Researcher: A tryptophan on a strand lies in the target site, with other aromatic side chains and charged loops nearby. The target is a TIGR03618 family F420-dependent PPOX class oxidoreductase from Actinomycetes.

Target sequence: MSVEFTAAVASILDAPEFATLATLQPDGQPQLSVVWLARDGDDLLMSTVKGRQKHRNLGRDPRATVLVYPKANPYSYVEVRGTVTMTEEGGRELIDRLNLQYTGGDRYTMDDGSDNVRVVIRLTPSKVIAL

Starting 94-residue minibinder: MDMEDAVLYVARSENSEELAEALIKDLGQELPDMGDADFYVFQKLAREYGTKEEAEEVEEMIRKVQRTKDPEEKFEVFRALVKRVIEILKKHLN

The two are predicted to dock like this:
Amino acid sequence: MSVEFTAAVASILDAPEFATLATLQPDGQPQLSVVWLARDGDDLLMSTVKGRQKHRNLGRDPRATVLVYPKANPYSYVEVRGTVTMTEEGGRELIDRLNLQYTGGDRYTMDDGSDNVRVVIRLTPSKVIAL
Amino acid sequence: MDMEDAVLYVARSENSEELAEALIKDLGQELPDMGDADFYVFQKLAREYGTKEEAEEVEEMIRKVQRTKDPEEKFEVFRALVKRVIEILKKHLN
């Protein structure tokens, strides 16, 4: 049922490495995008904006795969497969958390002046593959 | 080649203006769905190679891209962002 991350896997997932998120287009073609990644226990959190392609894809088909590895050592990769739930609740808090993790800034300011609606993507793993 | 490496490659190139337009055209196709990690590349490069003032300028340009709704206008703001980052890099790279 639930998948636990080993300490080695968690270390990679918690580092500020760029992750690739795969979602499914209506015709089944994978769509890939680069995302920031955070961990909430055994779940993965990612941020999107309402209406982007990945948001539309995940609303229709919640299956997703995340690939992440240190840029310096791509052989230490982690692939996480699972299903996604999404909510606007906590979207601001999540993008601020990700911004701190990746840039060191405590507030994400790149949305300022926009009408972007932040959405929390929560991926519940069903399989973890690590080398 | 990832986007960071591509931008650096263009900035180091003898024909950087031509390559920048090609890069902008390619990235512009993805602009409607461009996300935080993508925009962060420009922010990171400006912080790493530019002055504090130049980095703040780039950050404001990113905000302008994000708040611009008209697709043609958004693309032109994005073009200006990419060109400015390349200009900053060229100024400060050896």

Modeller: All structures and binding effects here are computed, not measured. Each variant mutates the template, the best binder so far.

Researcher: What does G35P+Y40F do?

Modeller: Binder loop residue Gly35 grazes target Arg52. Tyr40, in helix 3, contacts target Phe18, Trp36 and Thr103 and hydrogen-bonds to Tyr102's backbone. The variant ranks lower. Phe40 keeps only Trp36, perhaps because the hydroxyl helped seat the ring.

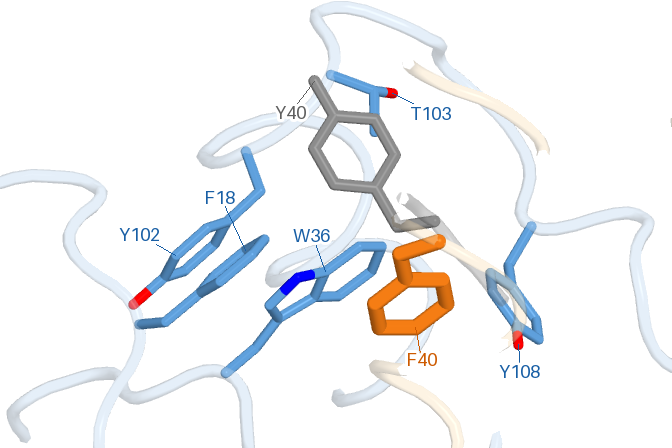
Y40F by target Phe18, Trp36 and Tyr102, with the old side chain gray, the new orange and the target blue. Each close-up shows one of several predicted models, with close polar atoms joined by dashes; the text goes by what most predictions agree on, which may be fewer bonds.

Researcher: And M34E+G35P+Y40F+Q66N?

Modeller: Binder Met34 skims target Arg52, and Gln66, in helix 4, brushes the region around target Met110. Predicted binding is improved, making this the template. Glu34 forms a salt bridge with target Lys54 and hydrogen-bonds to Gln31, Asn66 bonds to Met110's backbone, and Phe40 meets target Phe18, Val35 and Trp36. The added mutations may supply polar anchors, though neither is isolated.

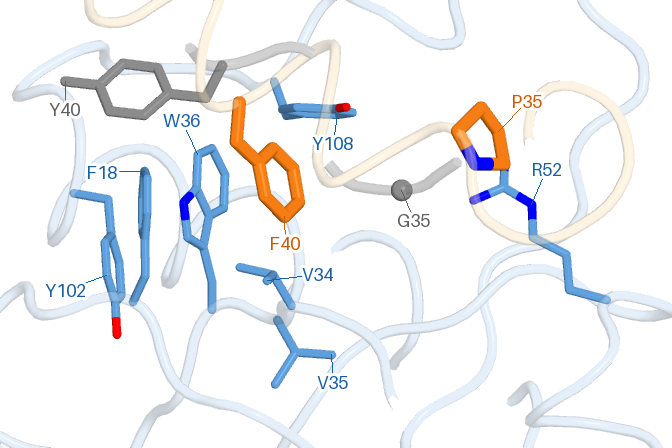
Y40F and G35P near target Phe18, Val35, Trp36 and Arg52.

Researcher: What about G50A+K83R?

Modeller: Neither loop Gly50 nor helix 5 Lys83 steadily touches the target. The pair is predicted to be advantageous and is kept. Binder Phe40 gains target Tyr108, but the new residues make no lasting contacts that explain the result.

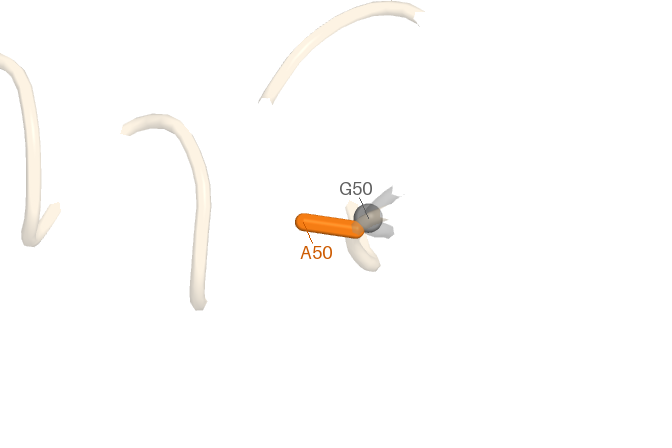
G50A, with no target residue nearby.

Researcher: How does A37I+L93I fare?

Modeller: Binder loop residue Ala37 rests against target Val34, while Leu93 is off the interface. This comes out far behind in the prediction. Ile37 adds target Phe18, but binder Glu34 loses hydrogen bonds, suggesting that the branched side chain displaces the loop.

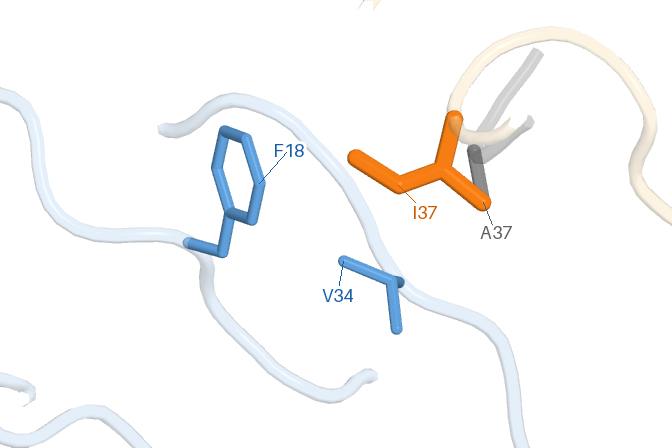
A37I beside target Phe18 and Val34.

Researcher: And E4Y+R63Y?

Modeller: Glu4, in helix 1, pairs with target Lys71. Arg63, in helix 4, hydrogen-bonds to target Thr109 and lies against Met110. Predicted binding is greatly reduced, with no reliable placement of the binder. Removing polar anchors at separate sites may be responsible.

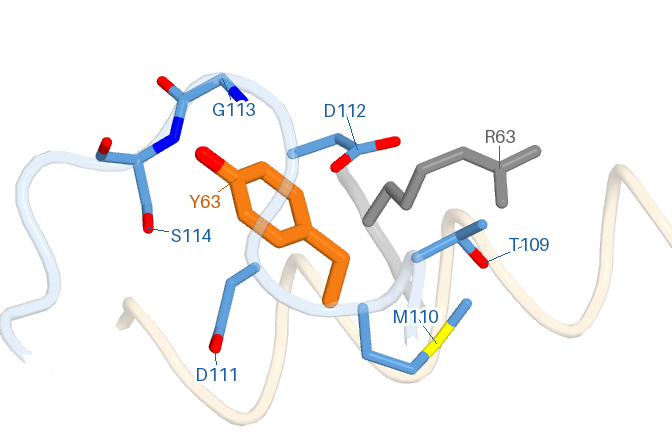
R63Y by target Thr109 and Met110.

Researcher: What happens with S16P+E34M?

Modeller: Binder Ser16 has no steady partner, whereas Glu34 engages target Gln31, Ser33 and Lys54. The variant ranks much lower. Met34 merely grazes target Arg52, but proline may also disrupt helix 2, so the cause is unresolved.

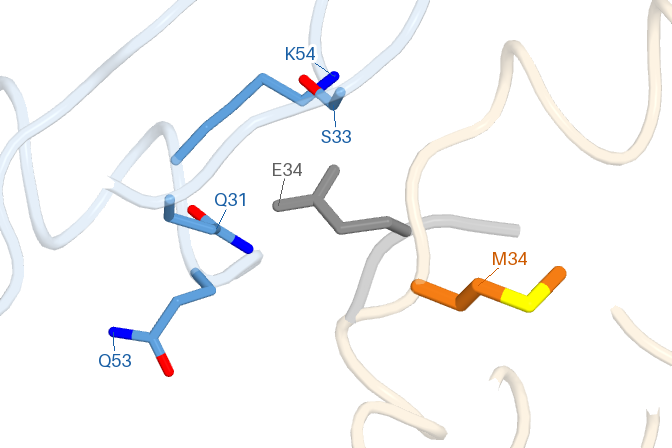
E34M near target Gln31, Ser33 and Lys54.

Researcher: And E34Q+E59H?

Modeller: Glu34 has those same partners, and Glu59, in helix 4, leans on target Met110. This is a better predicted binder and becomes the template. His59 retains Met110, and Gln34 has no stable contact. Binder Pro35 gains a backbone-to-backbone hydrogen bond with target Val34, so a resettled loop may outweigh the salt bridges lost at binder positions 34 and 36.

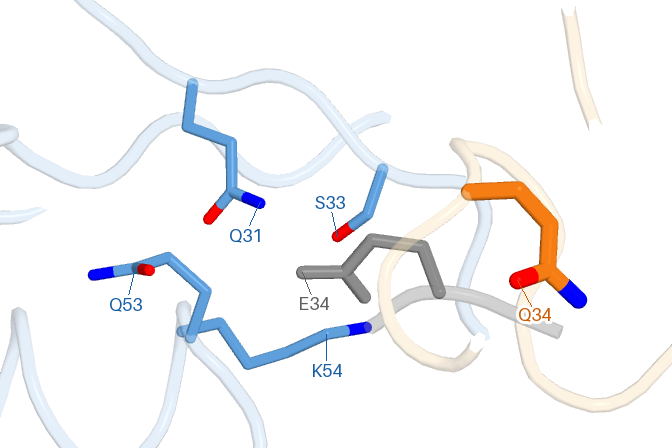
E34Q near target Gln31, Ser33 and Lys54.

Researcher: What comes of P35E+F40V?

Modeller: Pro35 holds that backbone bond, and Phe40 nestles among target Phe18, Val35, Trp36 and Tyr108. The pair is predicted to be very damaging. The pose shifts, with Glu35 bridging to target Arg52 and Val40 keeping only Phe18 and Trp36. Valine probably underfills this hydrophobic patch.

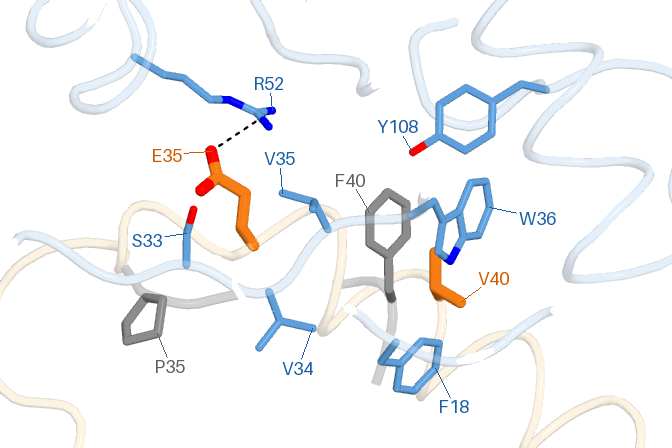
F40V and P35E near target Phe18, Trp36 and Arg52.

Researcher: How about D2E+D38I?

Modeller: In the binder's loops, Asp2 pairs with target Lys71, and Asp38 with target Arg52 and Arg118. The variant ranks far lower. The binder shifts, and Glu2 keeps its bridge while Ile38 finds no partner. Losing the negative charge beside the arginines is the likelier cause.

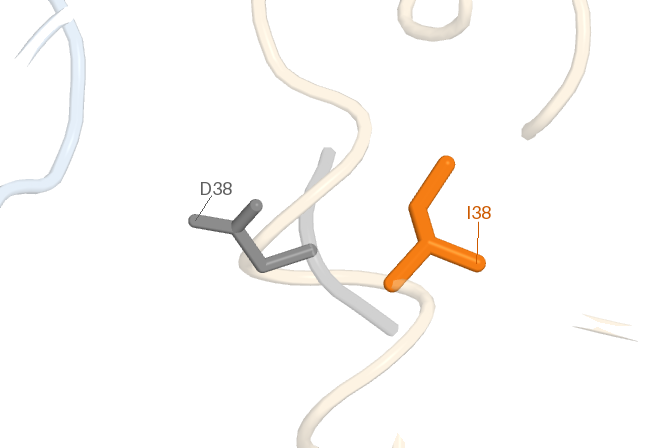
D38I, with the old binder laid onto the new pose and no target residue nearby.

Researcher: And P35W+F40L+R63E+K69R?

Modeller: The original residues hold, respectively, target Val34, the Trp36 patch, Thr109 with Met110, and Asp115. This is a much poorer predicted binder, without a trustworthy pose. Added loop bulk or the charge reversal could contribute.

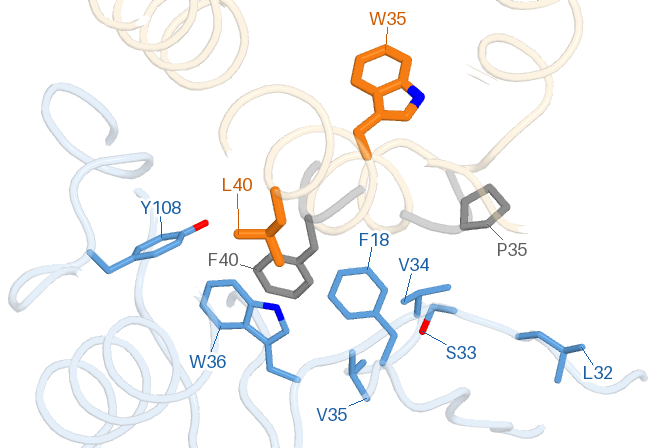
F40L and P35W by target Phe18, Val34 and Trp36.

Researcher: What does A37L+F40P do?

Modeller: Ala37 now touches target Arg52, and Phe40 occupies the patch. Predicted binding is sharply reduced. Leu37 hardly reaches Arg52, Pro40 meets target Phe18 and Val34, and binder Pro35 loses its backbone bond. Proline lacks an aromatic face and may distort helix 3.

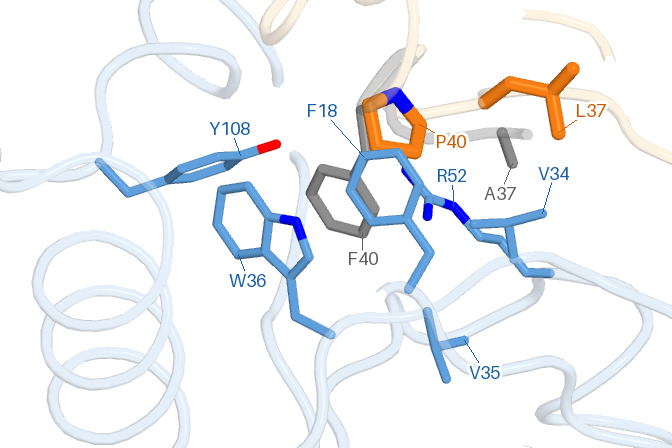
F40P and A37L near target Phe18, Trp36 and Arg52.

Researcher: And P35G+F40Y?

Modeller: This restores the starting residues opposite target Val34 and the patch. It falls far behind in the prediction. Tyr40 keeps the ring's partners, but Gly35 loses the backbone bond, suggesting that proline's rigidity matters. The opposite swap ranks lower in the starting design, so the pair's value depends on context.

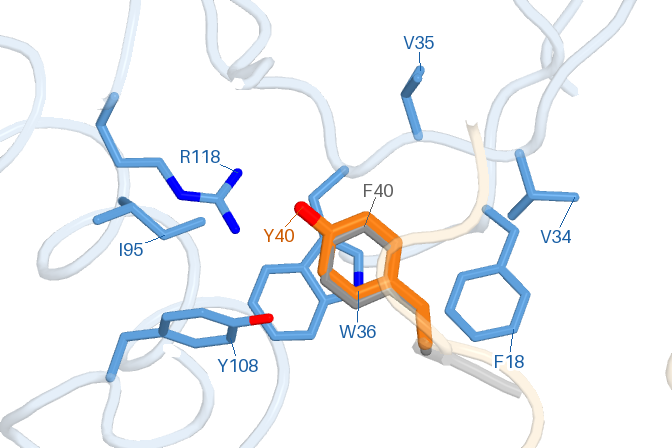
F40Y among target Phe18, Val35, Trp36 and Tyr108.

Researcher: What about D2S+H59E?

Modeller: Asp2 bridges to target Lys71, and His59 contacts target Met110. The variant ranks much lower. Glu59 still touches Met110, but Ser2 and binder Asp5 lose Lys71, and Phe40 loses target Tyr108. Weaker charge pairing is a plausible cause, though neither mutation is isolated.

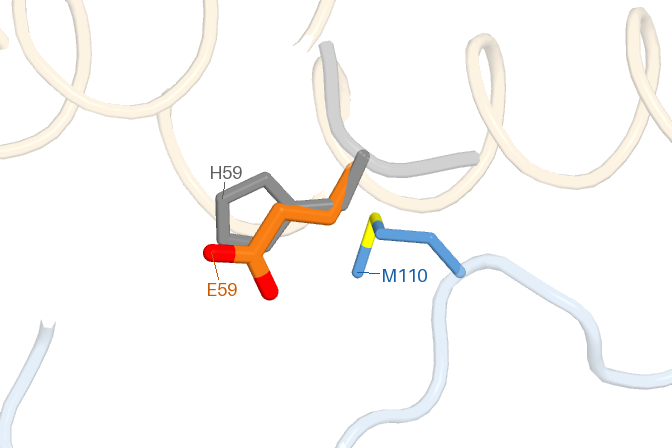
H59E beside target Met110.

Researcher: How does F40L+R47Y fare?

Modeller: Phe40 fills the patch, while Arg47, further along helix 3, meets target Thr103. The change is predicted to be strongly damaging. Leu40 trades target Tyr108 for Val34, and Tyr47 only skims Thr103. A flat ring may fit position 40 better, but Tyr47 could share the blame.

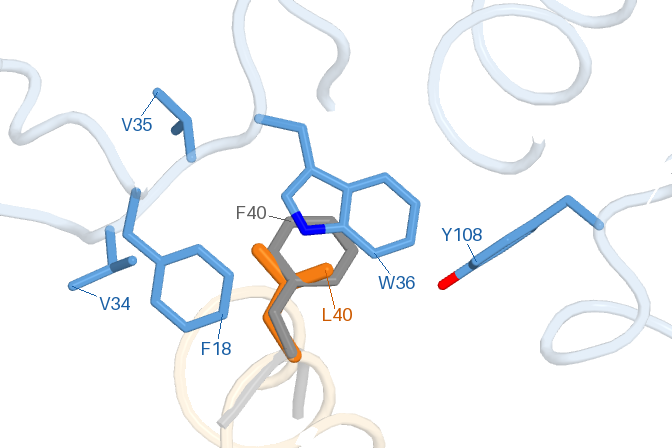
F40L among target Phe18, Val34, Trp36 and Tyr108.

Researcher: And A37W+K44I+R63Q+K69R?

Modeller: The old residues contact, in order, target Arg52, Phe18, Thr109 with Met110, and Asp115. Predicted binding is greatly reduced, and no dependable arrangement emerges. Tryptophan might crowd the loop, but there are no reliable contacts to confirm it.

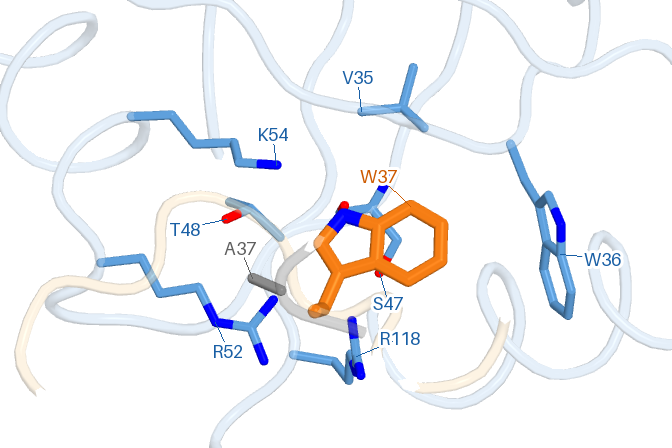
A37W, laid onto the earlier pose, near target Trp36, Arg52 and Arg118.

Researcher: What happens with D36N+D38S?

Modeller: Binder Asp36 lies against target Val34, and Asp38 pairs with target Arg52 and Arg118. The variant ranks far lower. In a different pose, Asn36 hydrogen-bonds to target Arg52, Asp111 and Met110's backbone, while Ser38 is unengaged. Neutral groups apparently cannot replace the acids here.

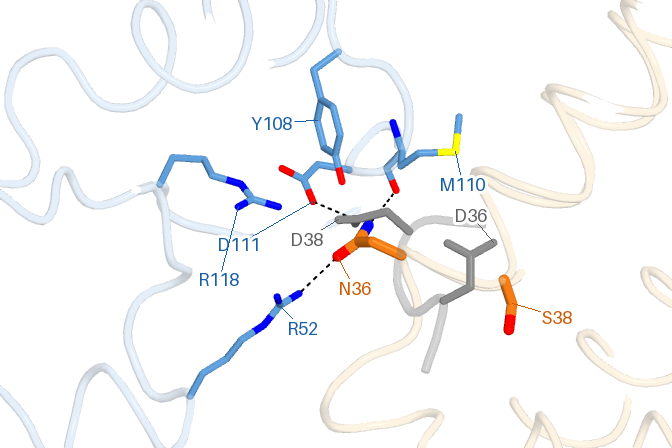
D36N and D38S by target Arg52, Asp111 and Arg118, with the old binder laid onto the new pose.

Researcher: And P35G+F40Y+H59E+N66Q?

Modeller: Pro35 bonds to target Val34, Phe40 sits in the patch, and His59 and Asn66 hold target Met110. This is a far poorer predicted binder. Gly35 loses the backbone bond, Tyr40 misses target Tyr108, and Gln66 switches to target Asp111. A looser loop may again contribute.

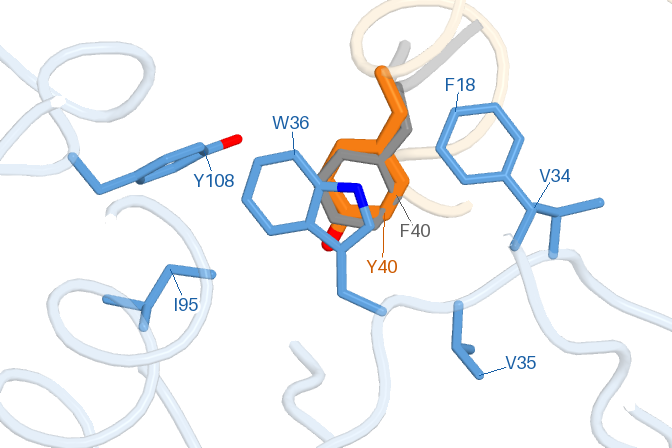
F40Y near target Phe18, Trp36 and Tyr108.

Researcher: What about D36L+F40L?

Modeller: Asp36 touches target Val34, and Phe40 the patch. The pair comes out far behind in the prediction. Leu36 makes no steady contact, binder Pro35 loses its backbone bond, and Leu40 again misses target Tyr108, consistent with a preference for a ring.

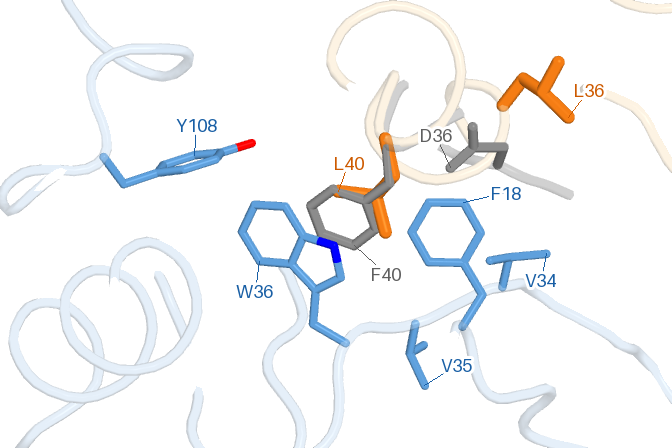
F40L and D36L near target Val34, Trp36 and Tyr108.

Researcher: Which design is best overall?

Modeller: The template carrying M34Q+G35P+Y40F+G50A+E59H+Q66N+K83R. It ranks far higher than the start, and its interface is confidently predicted.

Final sequence: MDMEDAVLYVARSENSEELAEALIKDLGQELPDQPDADFFVFQKLAREYATKEEAEEVHEMIRKVNRTKDPEEKFEVFRALVRRVIEILKKHLN

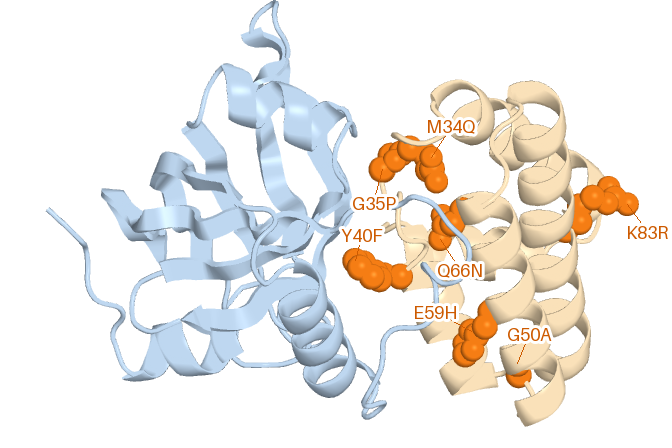
The final complex, with the target pale blue, the binder pale orange and changed side chains as orange spheres.

Researcher: What does this target want from a binder?

Modeller: The predictions favor phenylalanine at binder position 40, against target Phe18, Val35, Trp36 and Tyr108. In the preceding loop they favor Pro35 bonded to target Val34's backbone, a small Ala37, and aspartates at 36 and 38, the latter facing target Arg52 and Arg118. Binder His59, Ile62, Arg63 and Asn66 surround target Met110 with packing and hydrogen bonds. Acids at binder positions 2, 4 and 5 meet target Lys71, and binder Lys69 meets target Asp115.

The predictions disfavor variants with nonaromatic residues at 40, bulk at 37, a neutral 38, or loss of Arg63 or the established Pro35. Because the mutations come in groups, each single-position preference remains an inference.